Mutating a minibinder against a PilZ domain-containing protein

The target was a bacterial PilZ domain-containing protein.

Target sequence: MPQGYESERREFVRVKTSLSIRYKFLNQSGDDFDEKIYEGVTQNLSGGGLLLTGKIPDLGWIPDLLMQKIVIGVNIMLPDSPEPIKALTRVAWAEAFEEGSGKFAFGLMFREITKEAQDKIFRFIIKSKMPS

Starting binder sequence: MKKIKRYRVPASDRITSPEDVEELREFYMFHLKGESFSVIKKFADYLIDLAGKVFKDPEEREKFLEGFRDFFREQEEREKQ

Computed backbone of the complex, before any changes:
């Protein structure tokens, strides 16, 4: 079943946005692969995933992300929620932004997200599509 | 130029055809120029493994890999210089 930001013909509505994302690289078991917390931005959010733009400190991690040996835990900062939305994601695709910059765009699919968190995302999406 | 074409590399479980592996090769050749050999090798190993899985005809597989292997050897020799 397709999930995440890919252009699957699922029921998930996507909105263009500019939200701050904090993220960590994790092993499949959920333990830290790298200890740092990274900051990035999402330009598109849906109930099934998001587009993450951010740096990766070692391009050698990209094959491991594409094989899902490394996964990404995200905190999504919604403007109408006092608590960040936590989710575990996997990479569906990667795309380099600038040669040599270390910045990538990642299509992320939610692997683990609570129903409450998903509901908050849906409410944000609905509000974002309302006129003014 | 990077504004002309951006190469999107799908995750390994979404690669189902030789065309998908060709996109990965184009990503490698376009976006990883000038990277350290260790990074180049990791992508090369990944590409070779995937090509082995999606190309059914060994002659097509070898033809696909032939030019890439020459490029890889050139990068390896340059790193030793």
């Amino acid at each position: 079943m397709p999930q995440g930001y890919e252009s699957e013909r699922r029921e998930f509505v996507r909105v263009k946005t500019s939200l701050s994302i904090r993220y960590k690289f994790l092993n499949q078991s959920g333990d830290d692969f790298d200890e740092k917390i990274y900051e990035g931005v999402t330009q598109n959010l849906s109930g099934g995933g998001l587009l993450l733009t951010g740096k990766i400190p070692d391009l050698g991690w990209i094959p491991d992300l594409l094989m899902q040996k490394i996964v990404i835990g995200v905190n999504i900062m919604l403007p109408d929620s006092p608590e960040p939305i936590k989710a575990l994601t996997r990479v569906a695709w990667a795309e380099a932004f600038e040669e040599g910059s270390g910045k990538f765009a990642f299509g992320l699919m939610f692997r683990e997200i609570t129903k409450e968190a998903q509901d908050k995302i849906f409410r944000f999406i609905i509000k974002s599509k309302m006129p003014s | 130029m990077k504004k002309i074409k951006r190469y999107r590399v799908p995750a390994s479980d979404r690669i189902t055809s030789p065309e998908d592996v060709e996109e990965l090769r184009e990503f490698y050749m376009f976006h990883l120029k000038g990277e350290s050999f260790s990074v180049i090798k990791k992508f090369a190993d990944y590409l070779i493994d995937l090509a082995g899985k999606v190309f059914k005809d060994p002659e097509e597989r070898e033809k696909f890999l032939e030019g890439f292997r020459d490029f890889f050897r050139e990068q390896e020799e340059r790193e030793k210089q």

Nothing was tested at the bench, and all structures and effects on binding are a model's predictions.

The first trial, Ser12→Val in a binder loop, was predicted to bind worse than the starting design. Serine had packed against target Met67 and hydrogen-bonded to the backbone of Leu66 through both its own backbone and its hydroxyl. Valine has no hydroxyl, which may explain the loss, but the variant could not be placed reliably.

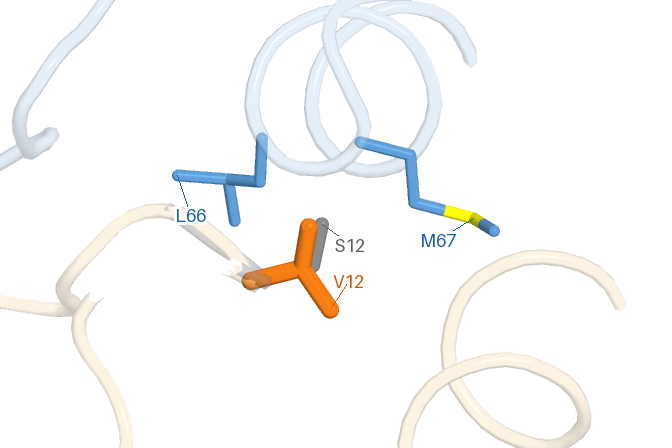
Ser12→Val beside target Leu66 and Met67, with the old side chain gray, the new one orange and target residues blue. Each close-up shows one of several predicted models, with close polar atoms joined by dashes; a bond that most other predictions lack is treated as absent in the text.

Arg6→Val/Lys42→Phe was expected to hurt. Loop residue Arg6 had formed a salt bridge with target Glu95 and rested on Phe97, while Lys42, in the binder's second helix, lay against target Gly60. Removing two positive charges near acidic target residues may have been unfavorable, though the binding mode was uncertain.

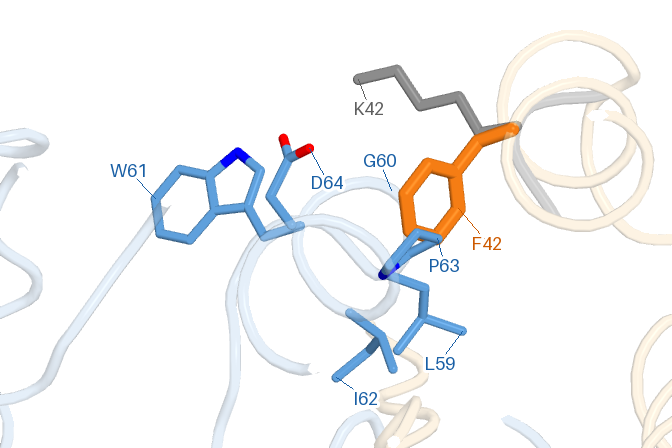
Lys42→Phe, overlaid on the baseline pose, near target Gly60, Pro63 and Asp64.

With Lys2→Pro/Ala11→Lys, the modelled interface deteriorated sharply. Lys2 had no lasting contact, but Ala11 had fitted against target Leu66 and Ala92, sharing a backbone hydrogen bond with the latter. No dependable pose emerged; a long, charged side chain plausibly suited that small nonpolar site poorly.

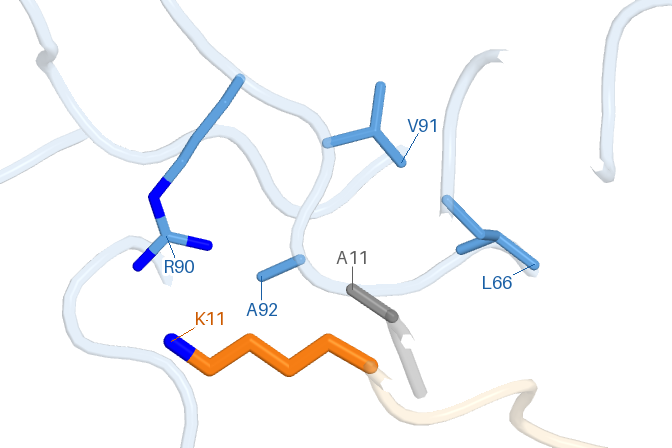
Ala11→Lys near target Leu66, Arg90 and Ala92.

Val9→Leu/Glu22→Ile was predicted to bind better and became the baseline. Like valine, Leu9 packed against target Leu66 and made a backbone hydrogen bond to Ala94. Position 22, in the first helix, stayed off the interface, and binder Ala11 and Arg14 lost their packing on target Leu66 and Ala92, respectively. Leucine may have filled its nonpolar site better, but the two mutations were not separated.

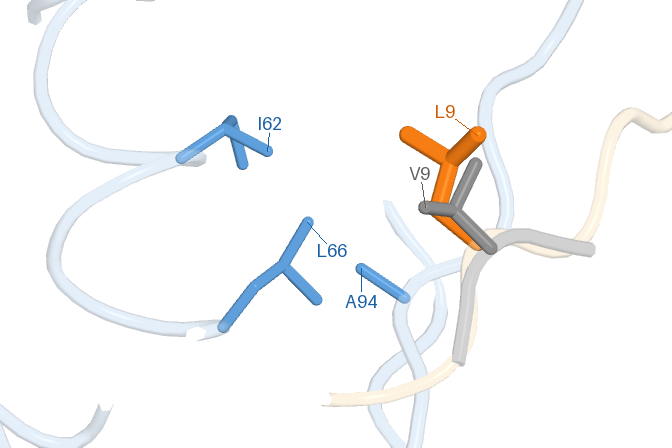
Val9→Leu near target Ile62, Leu66 and Ala94.

Asp13→Trp/His31→Glu/Phe43→Leu was expected to hurt badly. Loop residue Asp13 had paired with target Arg90, and Phe43, in the second helix, had covered target Leu59, Ile62 and Pro63. His31 had no persistent contact in this baseline. Losing the charge pair or shrinking the hydrophobic side chain could each have mattered, and the pose was unresolved.

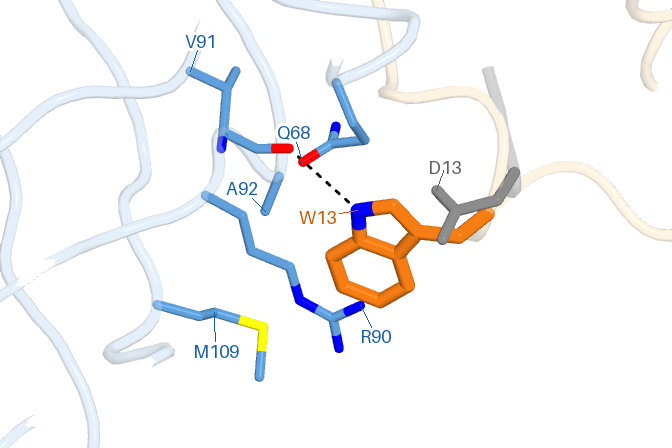
Asp13→Trp near target Gln68, Arg90 and Ala92.

Predicted binding was also far worse for Asp13→Val/Phe30→Thr/Tyr46→Ile. Valine could not keep the salt bridge to target Arg90, and isoleucine replaced a broad ring in the second helix that had spanned target Pro63, Leu66 and Met67. Phe30 had made no regular target contact. The new contacts could not be read with confidence.

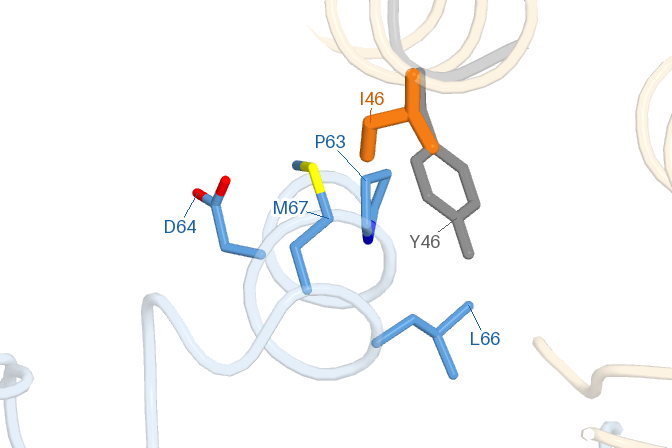
Tyr46→Ile, overlaid on the baseline pose, near target Pro63, Leu66 and Met67.

Leu9→Arg/Phe30→Met made the modelled interface much worse. Arg9 kept the contacts with target Leu66 and Ala94 and added a salt bridge to Glu99, while position 30 remained out of contact. Elsewhere, binder Arg14, Lys42 and Asp49 gained packing and Ser12 lost it. These contacts did not explain the decline, though placing a charge beside a nonpolar patch may have carried a cost.

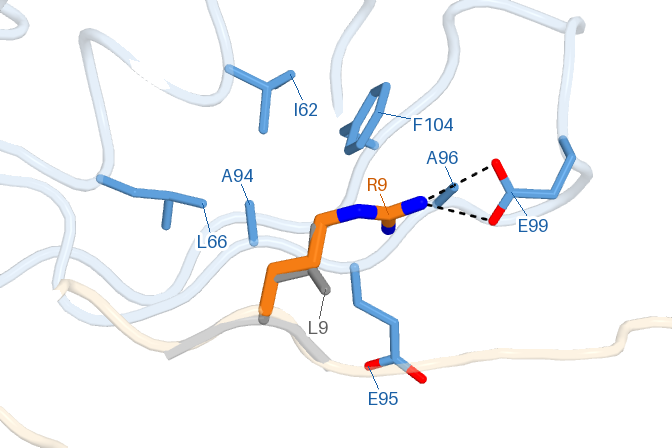
Leu9→Arg near target Ile62, Leu66, Ala94 and Glu99.

The next trial, Leu9→Lys/Lys42→Ala, was predicted to bind far worse. It again put a charge where leucine had met target Leu66, and it removed the salt bridge that binder Lys42 made with target Asp64 in this baseline. Either could have contributed to the lack of a well-defined complex.

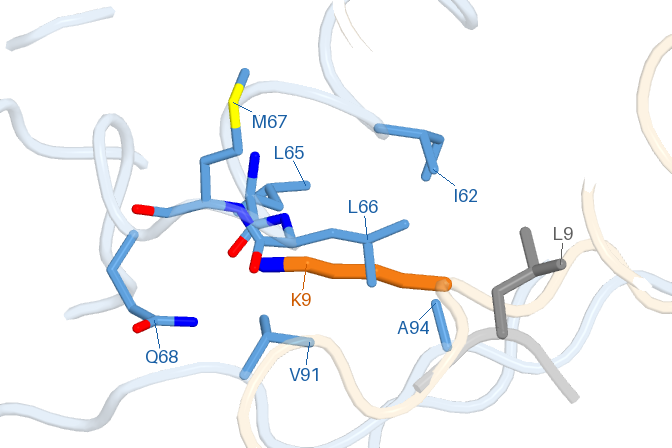
Leu9→Lys, overlaid on the baseline pose, near target Ile62, Leu66 and Ala94.

For Asp13→Pro/Leu32→Ile, the modelled interface deteriorated markedly. Proline exchanged the salt bridge with target Arg90 for packing against Gln68, while Ile32, in the first helix, only grazed target Leu59, as leucine had. Binder Ala11 and Arg14 recovered their earlier packing, which apparently did not make up for the lost charge pair or a stiffer loop.

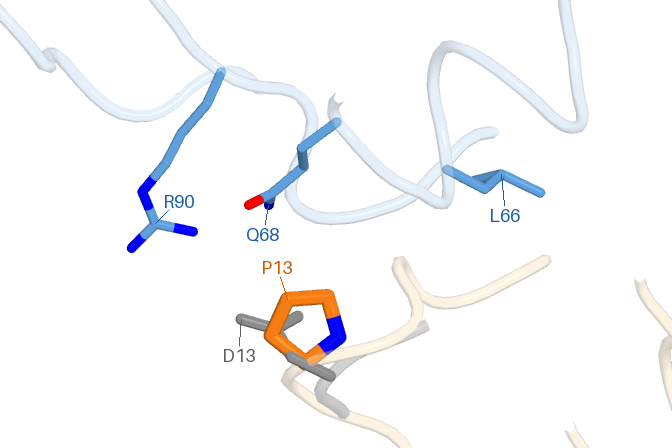
Asp13→Pro near target Leu66, Gln68 and Arg90.

Asp13→Lys/Val39→Trp was expected to do considerable harm. Lysine brought a positive charge to the position that had paired with target Arg90, and tryptophan added bulk where the second helix met target Leu59 and Gly60. Repulsion and crowding were both plausible, but there was no trustworthy pose to confirm either.

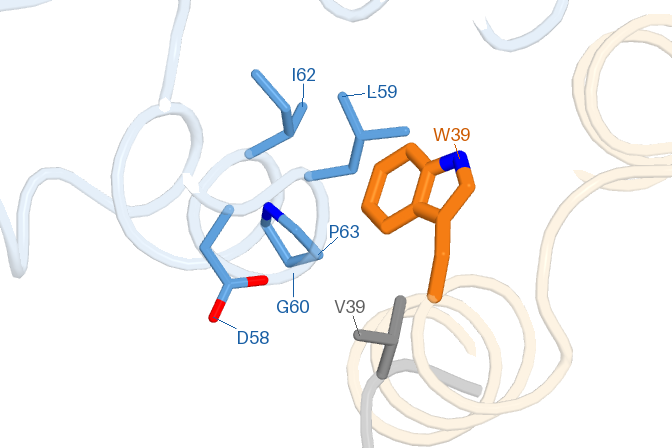
Val39→Trp near target Leu59, Gly60 and Pro63.

With Tyr7→Val/Ser12→Val/Arg14→Gln, the modelled interface improved, and all three mutations were carried forward. Position 7 still only brushed target Ala94, Glu95 and Ala96. Val12 lost the hydroxyl's hydrogen bond but kept the backbone bond to target Leu66 and the packing on Met67. Arg14 had sat close to the like charge of target Arg90, whereas neutral Gln14 packed against Ala92. Binder Ala11 and Lys42 also gained contact with target Leu66 and Pro63, respectively.

Relief of repulsion was a reasonable explanation, though unproven. Ser12→Val alone had been expected to hurt the starting design, so it may have been tolerated here rather than helpful.

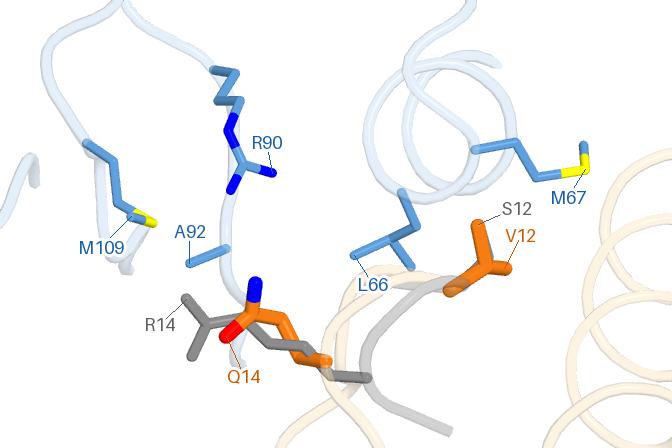
Ser12→Val and Arg14→Gln near target Leu66, Met67, Arg90 and Ala92.

Leu9→Ile/Tyr46→Trp was predicted to bind much worse than the new baseline. Both residues kept their partners: target Leu66 and Ala94 for position 9, and Pro63, Leu66 and Met67 for position 46. However, binder Gln14 lost contact with target Ala92, and Lys42 with Pro63. Side-chain shape may therefore have mattered as well as hydrophobicity.

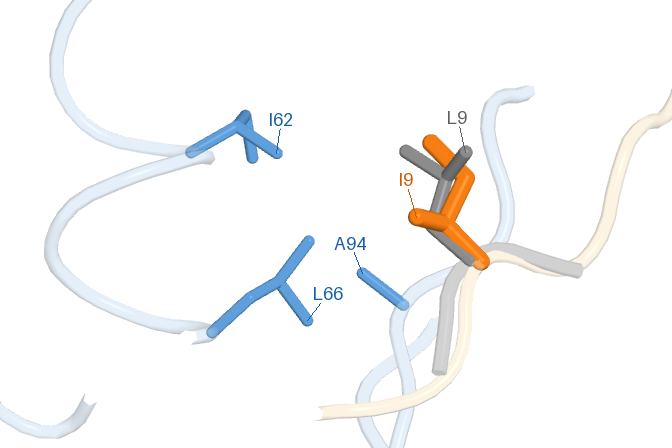
Leu9→Ile near target Ile62, Leu66 and Ala94.

The modelled interface worsened greatly with Val7→Tyr/Phe64→Leu/Glu79→Gln. The restored tyrosine skimmed the same target strand as valine, and the other two positions, in the binder's third helix, stayed off the interface. Binder Asp13 gained a hydrogen bond to target Gln68, while Lys42 lost its packing on Pro63. Such modest shifts left the result unexplained.

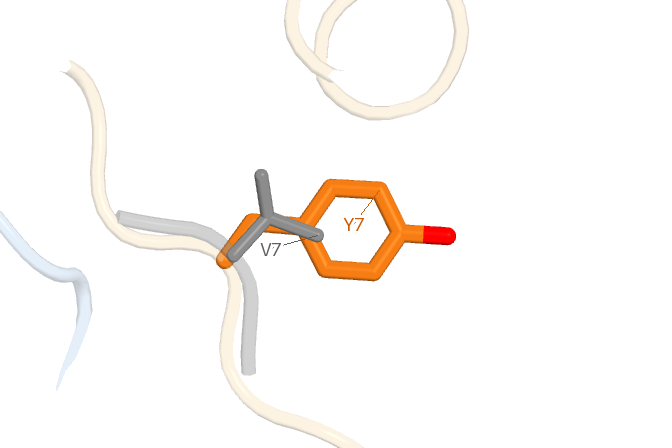
Val7→Tyr, with no target residue close enough to be drawn.

Pro10→Lys, on its own, was expected to hurt severely. Either residue made only glancing contact with target Leu66, Ala92 and Trp93, so the contacts offered no reason. Proline restricts the backbone, and it may have held binder Leu9 and Ala11 in shape for their hydrogen bonds to the target strand.

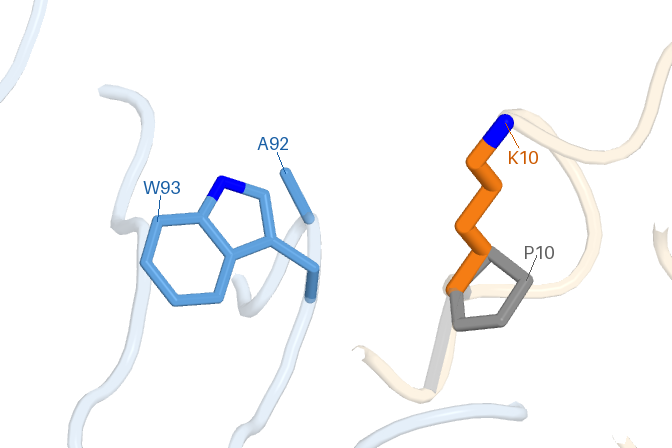
Pro10→Lys near target Ala92 and Trp93.

Arg6→Tyr/Lys42→Ile/Tyr46→Val was predicted to bind far worse. Arg6 had lain against target Glu95, Lys42 had touched Gly60 and Pro63 while pairing with Asp64, and Tyr46 had covered Pro63, Leu66 and Met67. The model found no convincing placement. Isoleucine and valine are shorter and favor helices less than the residues they replaced, which may have compounded the lost salt bridge.

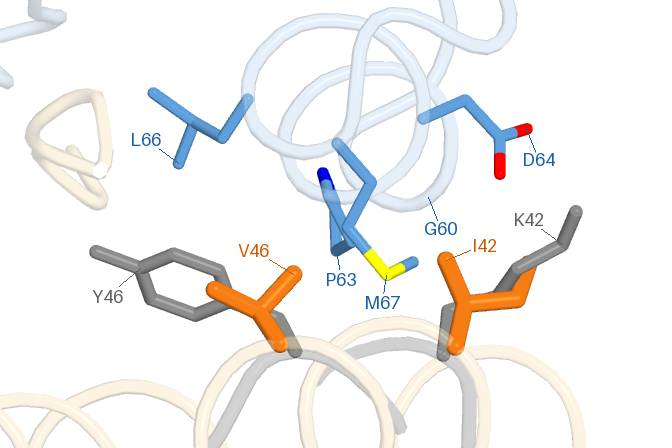
Lys42→Ile and Tyr46→Val, overlaid on the baseline pose, near target Pro63, Asp64, Leu66 and Met67.

Under the single mutation Lys42→Arg, the modelled interface deteriorated substantially. Arginine kept the salt bridge with target Asp64 and the contact with Gly60, even adding a hydrogen bond to the Gly60 backbone, but it no longer packed against Pro63 or Asp64. Positive charge alone was thus insufficient, and lysine's slimmer tip may have fitted better.

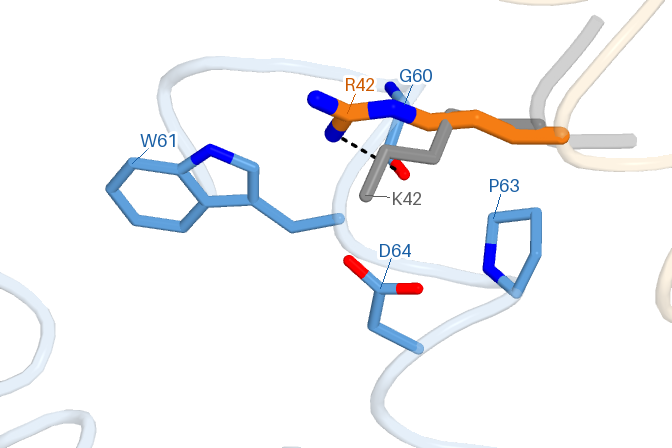
Lys42→Arg near target Gly60, Pro63 and Asp64.

Val39→Thr was expected to help and became the baseline. Valine had packed on target Leu59, and threonine touched both Leu59 and Gly60. Binder Arg6 also gained a hydrogen bond to the backbone of target Phe97. Threonine keeps valine's size and branching while adding polarity, which may have suited a spot beside the exposed backbone of a glycine.

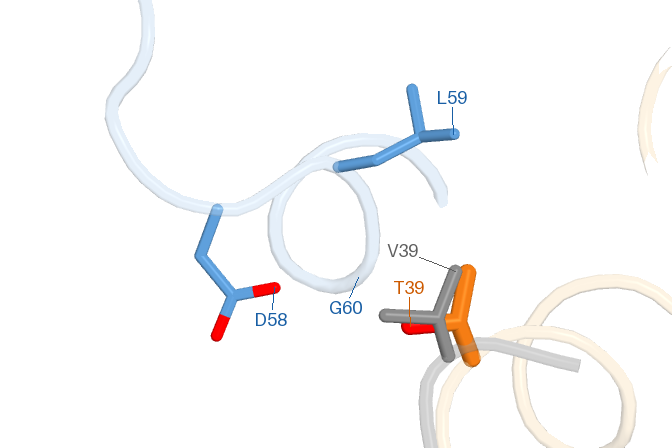
Val39→Thr near target Asp58, Leu59 and Gly60.

Lys42→Pro was predicted to bind much worse. Lysine had packed on target Gly60 and Pro63 and paired with Asp64. Proline could not supply that charge and probably disturbed the second helix, although the bound arrangement was too uncertain to tell.

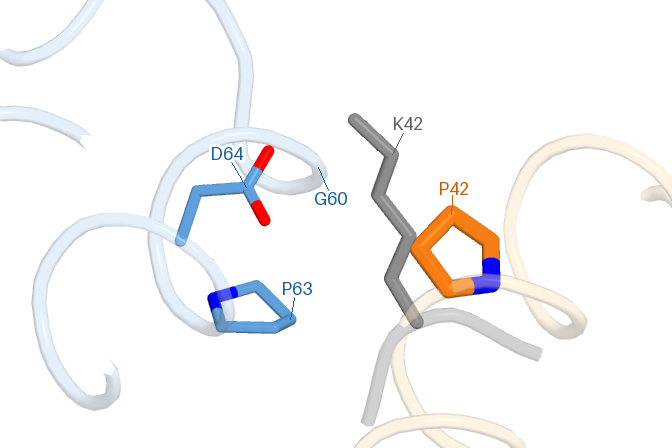
Lys42→Pro near target Gly60, Pro63 and Asp64.

The best design overall was the baseline reached with Val39→Thr, carrying Tyr7→Val/Val9→Leu/Ser12→Val/Arg14→Gln/Glu22→Ile/Val39→Thr. It was predicted to bind far better than the start, and its interface was modelled with confidence.

Final binder sequence: MKKIKRVRLPAVDQITSPEDVIELREFYMFHLKGESFSTIKKFADYLIDLAGKVFKDPEEREKFLEGFRDFFREQEEREKQ

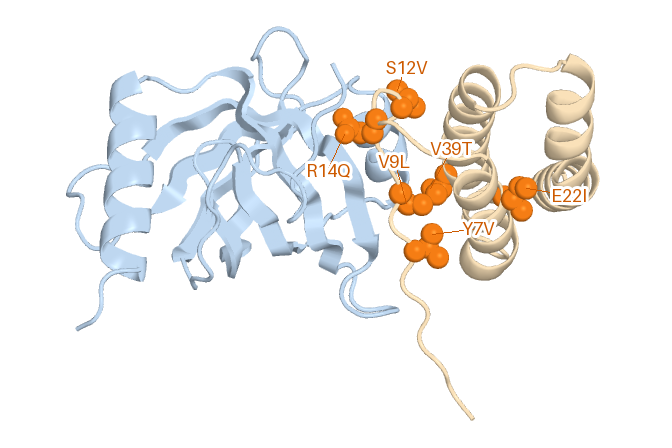
The final complex, with the target pale blue, the binder pale orange and the side chains that differ from the start as orange spheres.

The predictions favored a binder loop that made backbone hydrogen bonds from positions 9, 11 and 12 to target Ala94, Ala92 and Leu66, respectively. The preferred loop had leucine at 9, proline at 10 and a small side chain at 11. It set acidic Asp13 against target Arg90, with neutral Gln14 beside it. Binder Arg6 met target Phe97, and Arg8, which was never varied, packed on Trp93 and paired with Glu95.

In the second helix, the predictions favored small, polar Thr39 at target Leu59 and Gly60, and lysine specifically at 42, reaching across Pro63 to Asp64. Aromatic Phe43 and Tyr46 covered the nonpolar surface formed by target Leu59, Ile62, Pro63, Leu66 and Met67.

The clearest changes to avoid, each predicted to hurt when made alone, were lysine at 10 and arginine or proline at 42. Positive charge at 9 or 11, loss of the acid at 13, bulk at 39 and replacement of either aromatic residue were also disfavored, though only in combination with other mutations. An extra salt bridge or hydrogen bond did not by itself signal better predicted binding.